How does a nanobody grip a surface where greasy side chains lie among charged and polar ones? It has to cover the first kind without burying the second unpartnered. That is the problem posed by this largely helical site on a bacterial endonuclease. All structures here, and all gains, losses and ties, are computational estimates rather than measurements.

The target sequence: MSWSVYIILCSDDSLYTGISTDVERRFHQHQTGKGAKYFRSRQPQKIVFLDTGHCHSSAAQLEMQIKKMKRIDKARLISTRNTQVTEEK

The starting nanobody: QVQLVESGGGLVQPGGSLRLSCAASGSISDNSIMGWYRQAPGKQRELVAHITNVGVTVYADSVKGRFTISRDNAKNTVYLQMNSLKPEDTAVYYCNEERVKLSSTTLAYIKEYDSWGQGTQVTVSS

Here is the predicted structure of the unmutated complex.
Amino acid sequence: MSWSVYIILCSDDSLYTGISTDVERRFHQHQTGKGAKYFRSRQPQKIVFLDTGHCHSSAAQLEMQIKKMKRIDKARLISTRNTQVTEEK
Amino acid sequence: QVQLVESGGGLVQPGGSLRLSCAASGSISDNSIMGWYRQAPGKQRELVAHITNVGVTVYADSVKGRFTISRDNAKNTVYLQMNSLKPEDTAVYYCNEERVKLSSTTLAYIKEYDSWGQGTQVTVSS
Repeated sequence: MSWSVYIILCSDDSLYTGISTDVERRFHQHQTGKGAKYFRSRQPQKIVFLDTGHCHSSAAQLEMQIKKMKRIDKARLISTRNTQVTEEK
Repeated sequence: QVQLVESGGGLVQPGGSLRLSCAASGSISDNSIMGWYRQAPGKQRELVAHITNVGVTVYADSVKGRFTISRDNAKNTVYLQMNSLKPEDTAVYYCNEERVKLSSTTLAYIKEYDSWGQGTQVTVSS
């Protein structure tokens, strides 16, 4: 099962980080009120970062690291589109 | 690598507005983050604003709510709309293109390259 790490630009200009095995379906769940509580007060606008090919543990680790980043560092990460992060050992 | 040319600087009264333009000589890379920096006399160059190719923006706290960065990819141009200008905004403003990639081992970004324009003077004075 391949996990992806994603970042969503939201209607309030915030950035939401998540992981999923089916990012398209998860994005739809967020749009329709069936997703994370974060989207009760704001709308997901678009996916601005997608990193595929993870196992669950490596996706969760990257998600946690992204959530700790300052916004400038998230913007730099987002600009590396098509970059795949692979955990060694 | 592109050449960056800033324009739109000048003298303006406090409370006034200016729009800076940064024209690139060729296509800006999709892996680049575009930005504006400024340097006042005797101070270090500081970030004003960044924008990614997907429209995610970052602003310095001192300009948030007053300045807006935008880009027009068809014209290879980045703009900085500056409203409610203050004397503290007086500086030389530089356009910057920064190309980055993600380190596969540390999950940190690596700056591969950046380009700078020559700068345009903004003076806010009564």

Numbering runs sequentially along each chain, not by an antibody scheme. Each candidate adds mutations to the template, the best binder so far. Initially, the binder's CDR2 lies against target L15, V48, R71, I72, A75 and I78, while CDR3 reaches R76 and its surroundings.

What is the effect of V56I with Y109I on predicted binding? Strongly negative. In CDR2, I56 keeps valine's contacts with target L15, V48 and I78 and adds L9. In CDR3, I109 packs against target R76 and L77 but cannot make tyrosine's hydrogen bond to R76. The whole binder also shifts, so either mutation could be responsible.

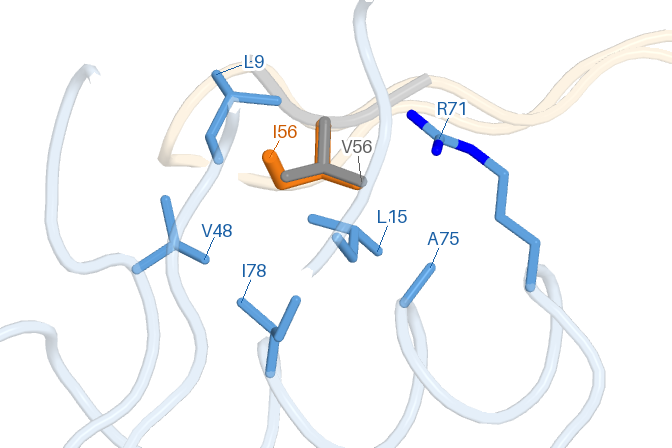
V56I near target L15, V48 and I78, with the old side chain gray, the new one orange and target residues blue. Dashes in these pictures mark polar contacts in a single prediction; the text follows the consensus of the predictions, so the two can differ.

What is the likely effect of T57V with S104Y? Likely no real change. Position 57 bonds to target R71 through its backbone, which valine does equally well. Y104 reaches target V85 and K89, where serine had no stable contact, but the binder's L102 and L107 each give up a contact, perhaps offsetting this.

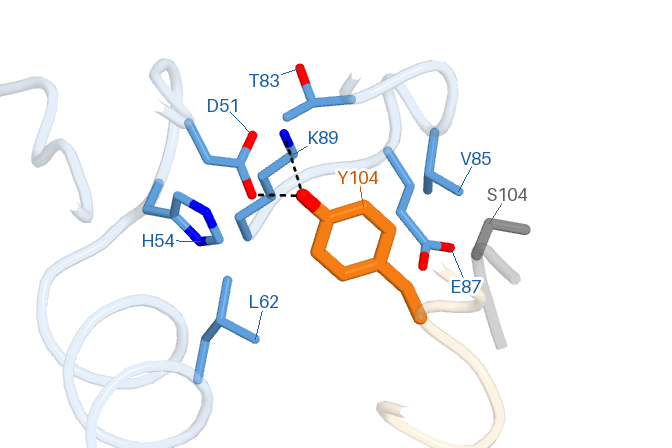
S104Y with target V85, E87 and K89.

If we swap in E98S, L102V and L107I, does the binder hold on differently? Yes, it is predicted to lose hold. Serine cannot replace glutamate's salt bridge to target R76. Further along CDR3, V102 keeps target T80 but loses L77, and I107 keeps L62 but loses Q65.

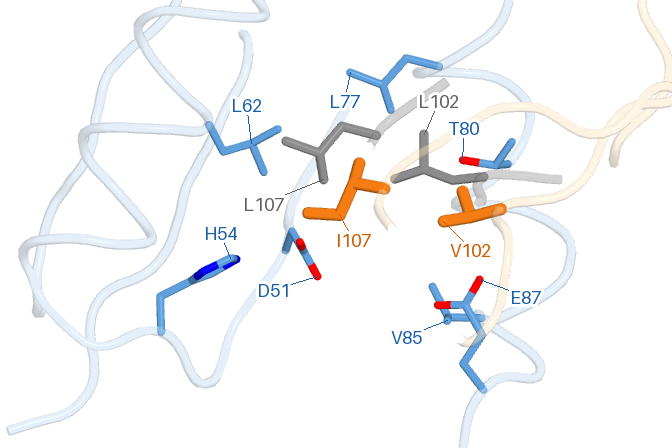
L107I and L102V with target L62, L77 and T80.

How would you characterise T52I with E98D? Predicted binding is essentially unchanged. I52 extends threonine's contact with target A75 to I78 and S79, and the shorter D98 still pairs with R76. Elsewhere, the binder's Y109 gains contacts while V56 and L107 lose some.

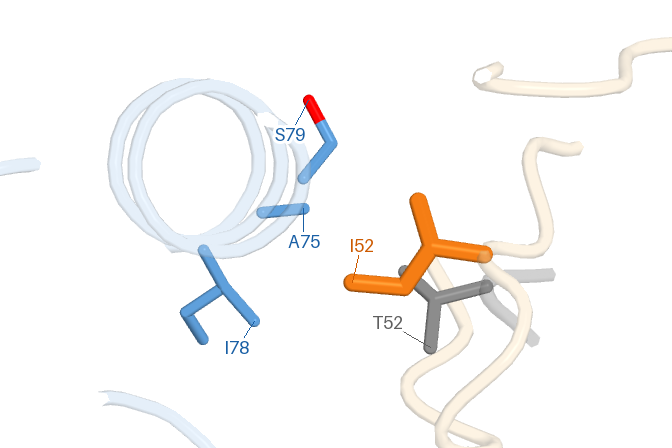
T52I with target A75, I78 and S79.

What do D30R and E98D do to predicted binding? The effect is negative. R30, in CDR1, only grazes target S79, as aspartate did, along with N82. This time D98 misses R76, and the binder's Y109 loses its hydrogen bond to that arginine. Aspartate may be too short to reach it reliably.

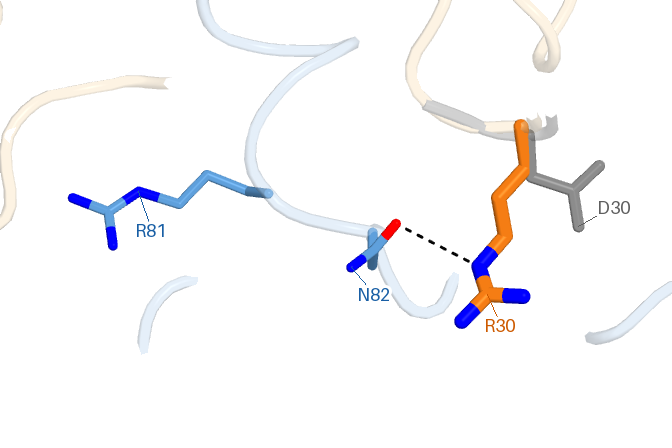
D30R with target R81 and N82.

What should we expect from H50I with A108V? Likely a gain in binding, and this candidate becomes the template. Position 50 rests on target I72 before and after, while position 108 has no stable contact either way. A hydrocarbon side chain may suit I72 better than polar histidine, but the contacts do not explain the gain or separate the mutations.

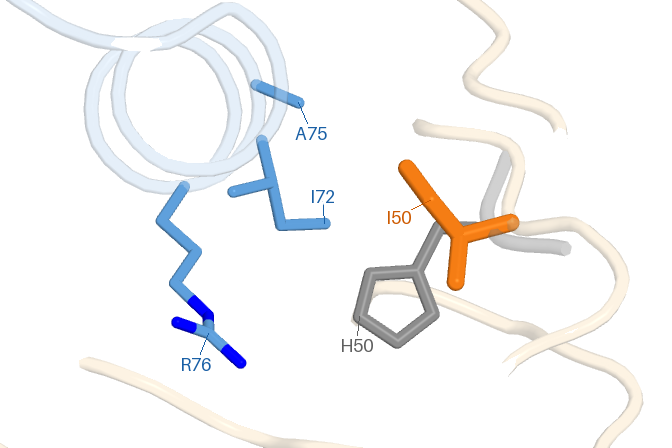
H50I with target I72, A75 and R76.

Do N31D, N53R and Y109G alter the binder's hold? Not really; the prediction is about as before. D31 turns a glancing contact with target S79 and T80 into a salt bridge with R81, while position 53 still finds no partner. Removing the ring at 109 gives up packing on target R76, which the binder's V100 now contacts.

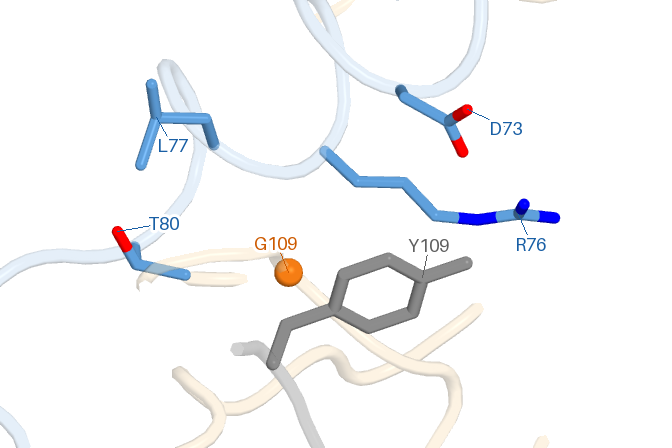
Y109G with target D73, R76, L77 and T80.

How does a candidate with I33N, T106G and Y109G fare? Predicted binding improves, making it the new template. In CDR1, N33 trades isoleucine's packing on target R76 and S79 for a hydrogen bond to S79. Position 106 still has no stable contact. With the tyrosine gone, the binder's E98 and V100 settle against R76, although L107 loses its packing. The loop may fit more closely, but Y109G brought no net gain in the previous combination, so credit belongs to the set.

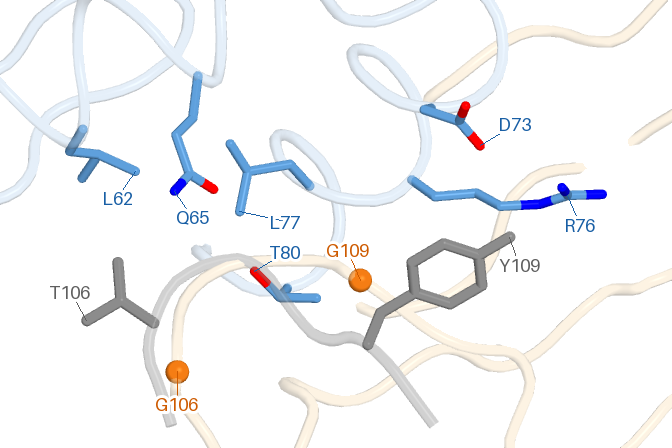
Y109G and T106G with target L62, Q65, R76 and L77.

What is the predicted effect of N31H with G109Y? Negative. H31, like asparagine, only brushes the target. The restored tyrosine hydrogen-bonds to the backbone of target D73 and L77 and packs on R76, yet the binder's N33 loses its bond to S79, and E98 and V100 lose packing. The ring's contacts seem to come at others' expense.

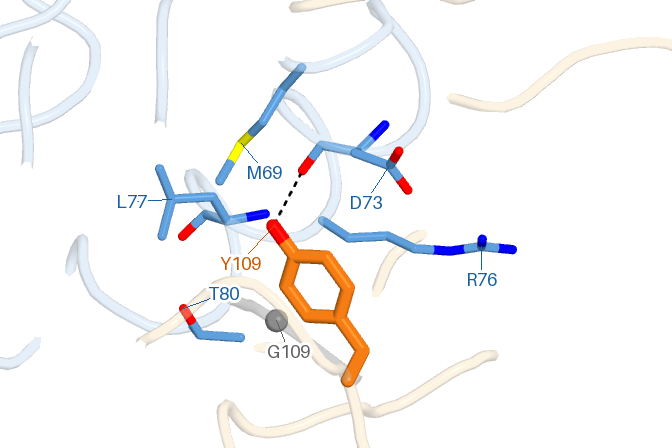
G109Y with target D73, R76 and L77.

What is likely to follow from V100D, V108E and G109Y? A loss in binding. D100 makes a salt bridge with target R76 but gives up valine's packing on R76, S79 and T80. E108 loses a faint contact with target M69 and L77. Y109 covers R76, L77 and T80, while the binder's E98 and L102 lose packing.

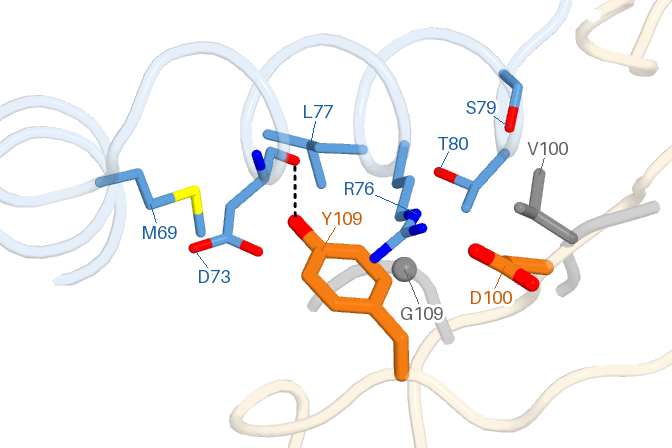
V100D and G109Y with target R76, L77, S79 and T80.

With N31D, L102Y and G109F swapped in, is the hold any different? Yes, it is modelled as weaker. D31 makes no salt bridge here. Y102 leaves target T80 for L62, M69 and L77 and hydrogen-bonds to Q65, while F109 spreads over M69, D73, R76 and L77. Despite this extra coverage, the binder's V100 comes off S79 and T80, which may matter more.

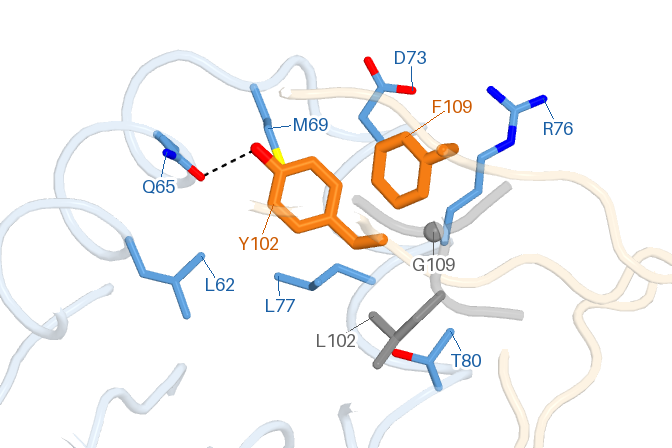
L102Y and G109F with target L62, Q65, M69, R76 and L77.

How would you describe the outcome of N33V, E98N and G109Y? Impaired binding, by prediction. V33 cannot hydrogen-bond to target S79, and uncharged N98 loses both salt bridge and packing at R76. Y109 again bonds to the target backbone, but the binder's V100 loses its packing on R76, S79 and T80.

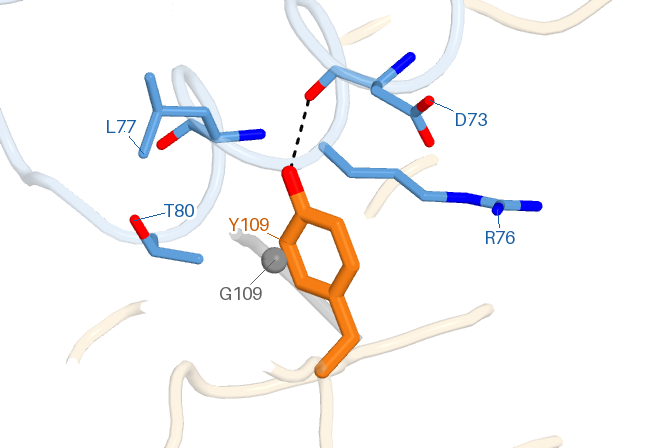
G109Y with target D73, R76, L77 and T80, the old binder laid onto the new pose.

What effect do N33I, V58I and G109Y have on computed binding? A strongly negative one. I33 replaces the hydrogen bond to target S79 with packing, and Y109 bonds to R76 as the binder's V100 retreats from it. I58 touches target R71 and I72 just as valine did, so the contacts leave the size of the loss unexplained.

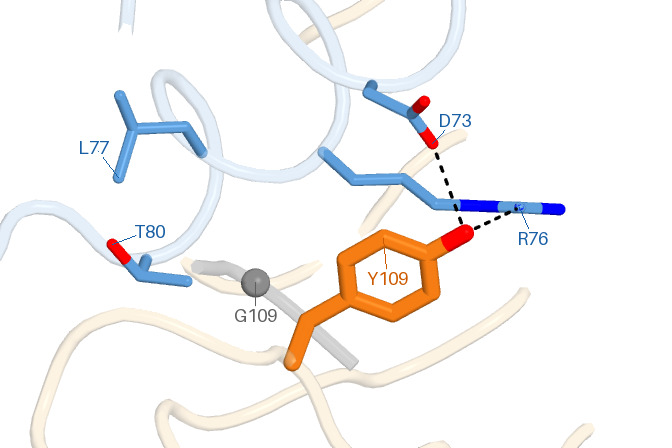
G109Y with target D73, R76, L77 and T80.

What is the likely effect of G55V with V56A? Likely a large loss in binding. Alanine appears too short for the hydrophobic patch of target L15, V48 and I78, and all of valine's packing there disappears. V55 merely skims target L9 and K46. The binder's K111 also ends up near target R76, bringing like charges together.

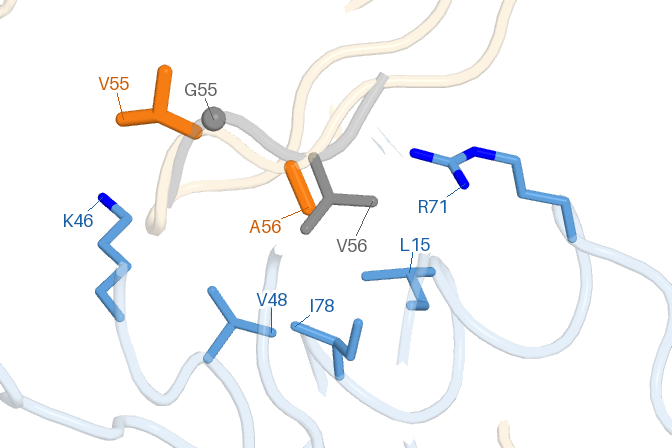
V56A and G55V with target L15, K46, V48 and I78.

If we swap in T52S and G55I, does the grip change? Yes, it is predicted to loosen. Without threonine's methyl group, S52 no longer packs on target A75. I55 adds bulk but hardly reaches target L9 or K46, and the loop may need glycine's backbone freedom there.

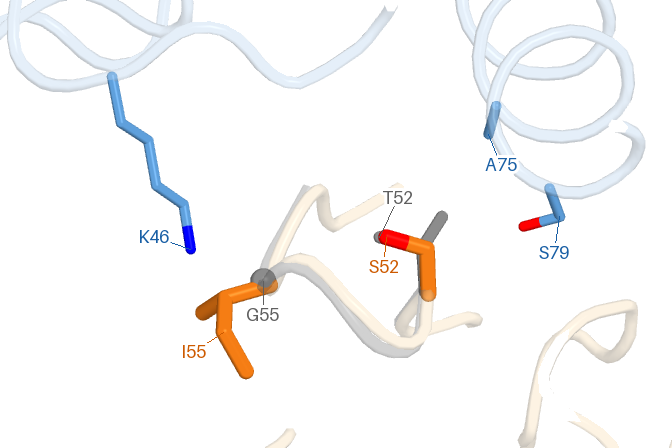
T52S and G55I with target K46, A75 and S79.

How would you characterise L102V with L107T? Predicted binding is about unchanged. V102 preserves leucine's contact with target T80, and T107 rests on L62, which leucine only grazed. In this template, neither position seems to need leucine's length.

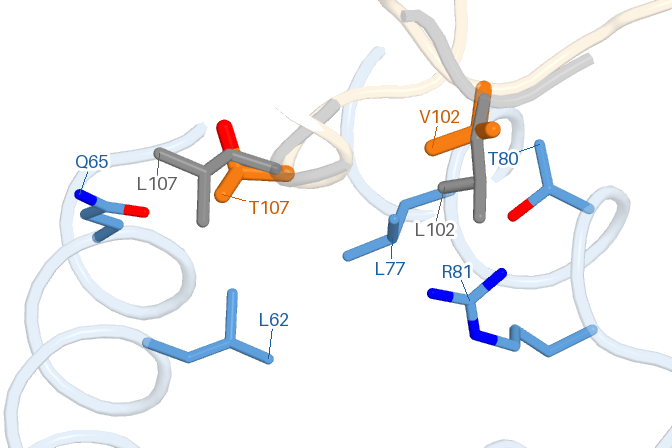
L107T and L102V with target L62, L77 and T80.

What is the predicted effect of N33I, T52L and G109Y? Neutral. I33 packs on target R76 and S79 without the hydrogen bond, and Y109 bonds to the backbone of D73 and L77 while the binder's E98 and V100 lose packing. L52, however, spans target A75, I78 and S79, possibly compensating.

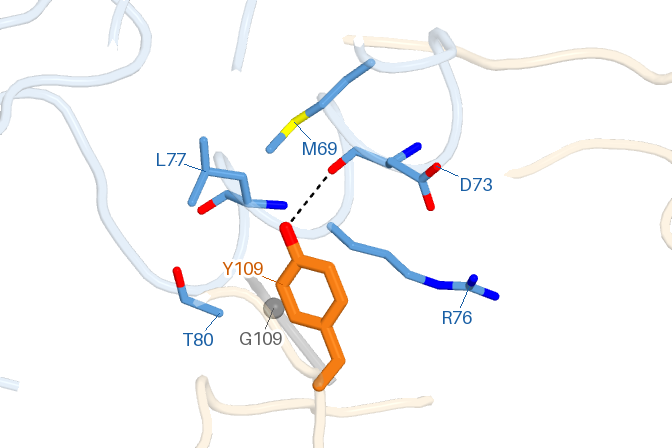
G109Y with target D73, R76 and L77, the old binder laid onto the new pose.

What should we expect from T52I, T57G and E98S? Likely a large loss. No reliable binding arrangement emerges, so new contacts cannot be read. Serine removes the charge that paired with target R76, and glycine may loosen the backbone that bonded to R71. T52I, over target A75, was tolerated in an earlier combination.

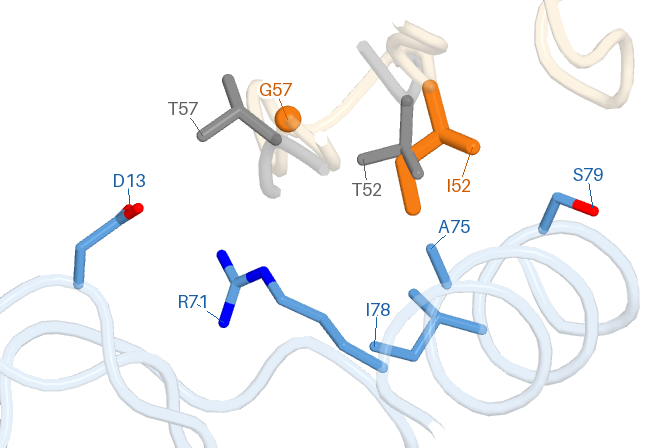
T52I and T57G with target R71, A75, I78 and S79.

The best design overall carries I33N, H50I, T106G, A108V and Y109G. It is predicted to bind far better than the start, with a confidently modelled interface.

Its sequence: QVQLVESGGGLVQPGGSLRLSCAASGSISDNSNMGWYRQAPGKQRELVAIITNVGVTVYADSVKGRFTISRDNAKNTVYLQMNSLKPEDTAVYYCNEERVKLSSTGLVGIKEYDSWGQGTQVTVSS

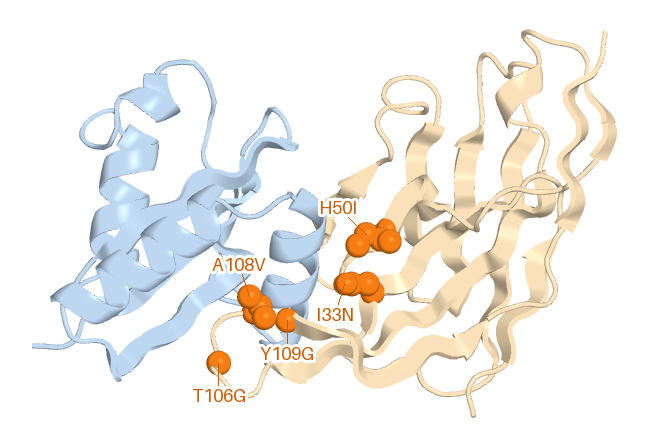
The final complex, target pale blue and binder pale orange, with side chains that differ from the start as orange spheres.

What, then, does this target want? Since mutations always came in groups, each preference is an inference. In CDR2, the predictions favor compact, largely nonpolar side chains: I50 and V58 against target I72, V56 on L15, V48 and I78, and threonine or a larger aliphatic residue at 52 over A75. Binder positions 54 and 57 add backbone hydrogen bonds to target K46 and R71. Target R76 is best served by the binder's E98 for charge and V100 for packing, with N33 hydrogen-bonding to target S79 and leucine or valine at 102 covering T80.

The predictions discourage removing the charge at binder position 98, resizing V56, replacing G55 with a bulky residue, or returning an aromatic ring to 109 in the final design, where it never brought a net gain. They favor keeping the fit around target R76 and S79 over collecting extra contacts that disturb it.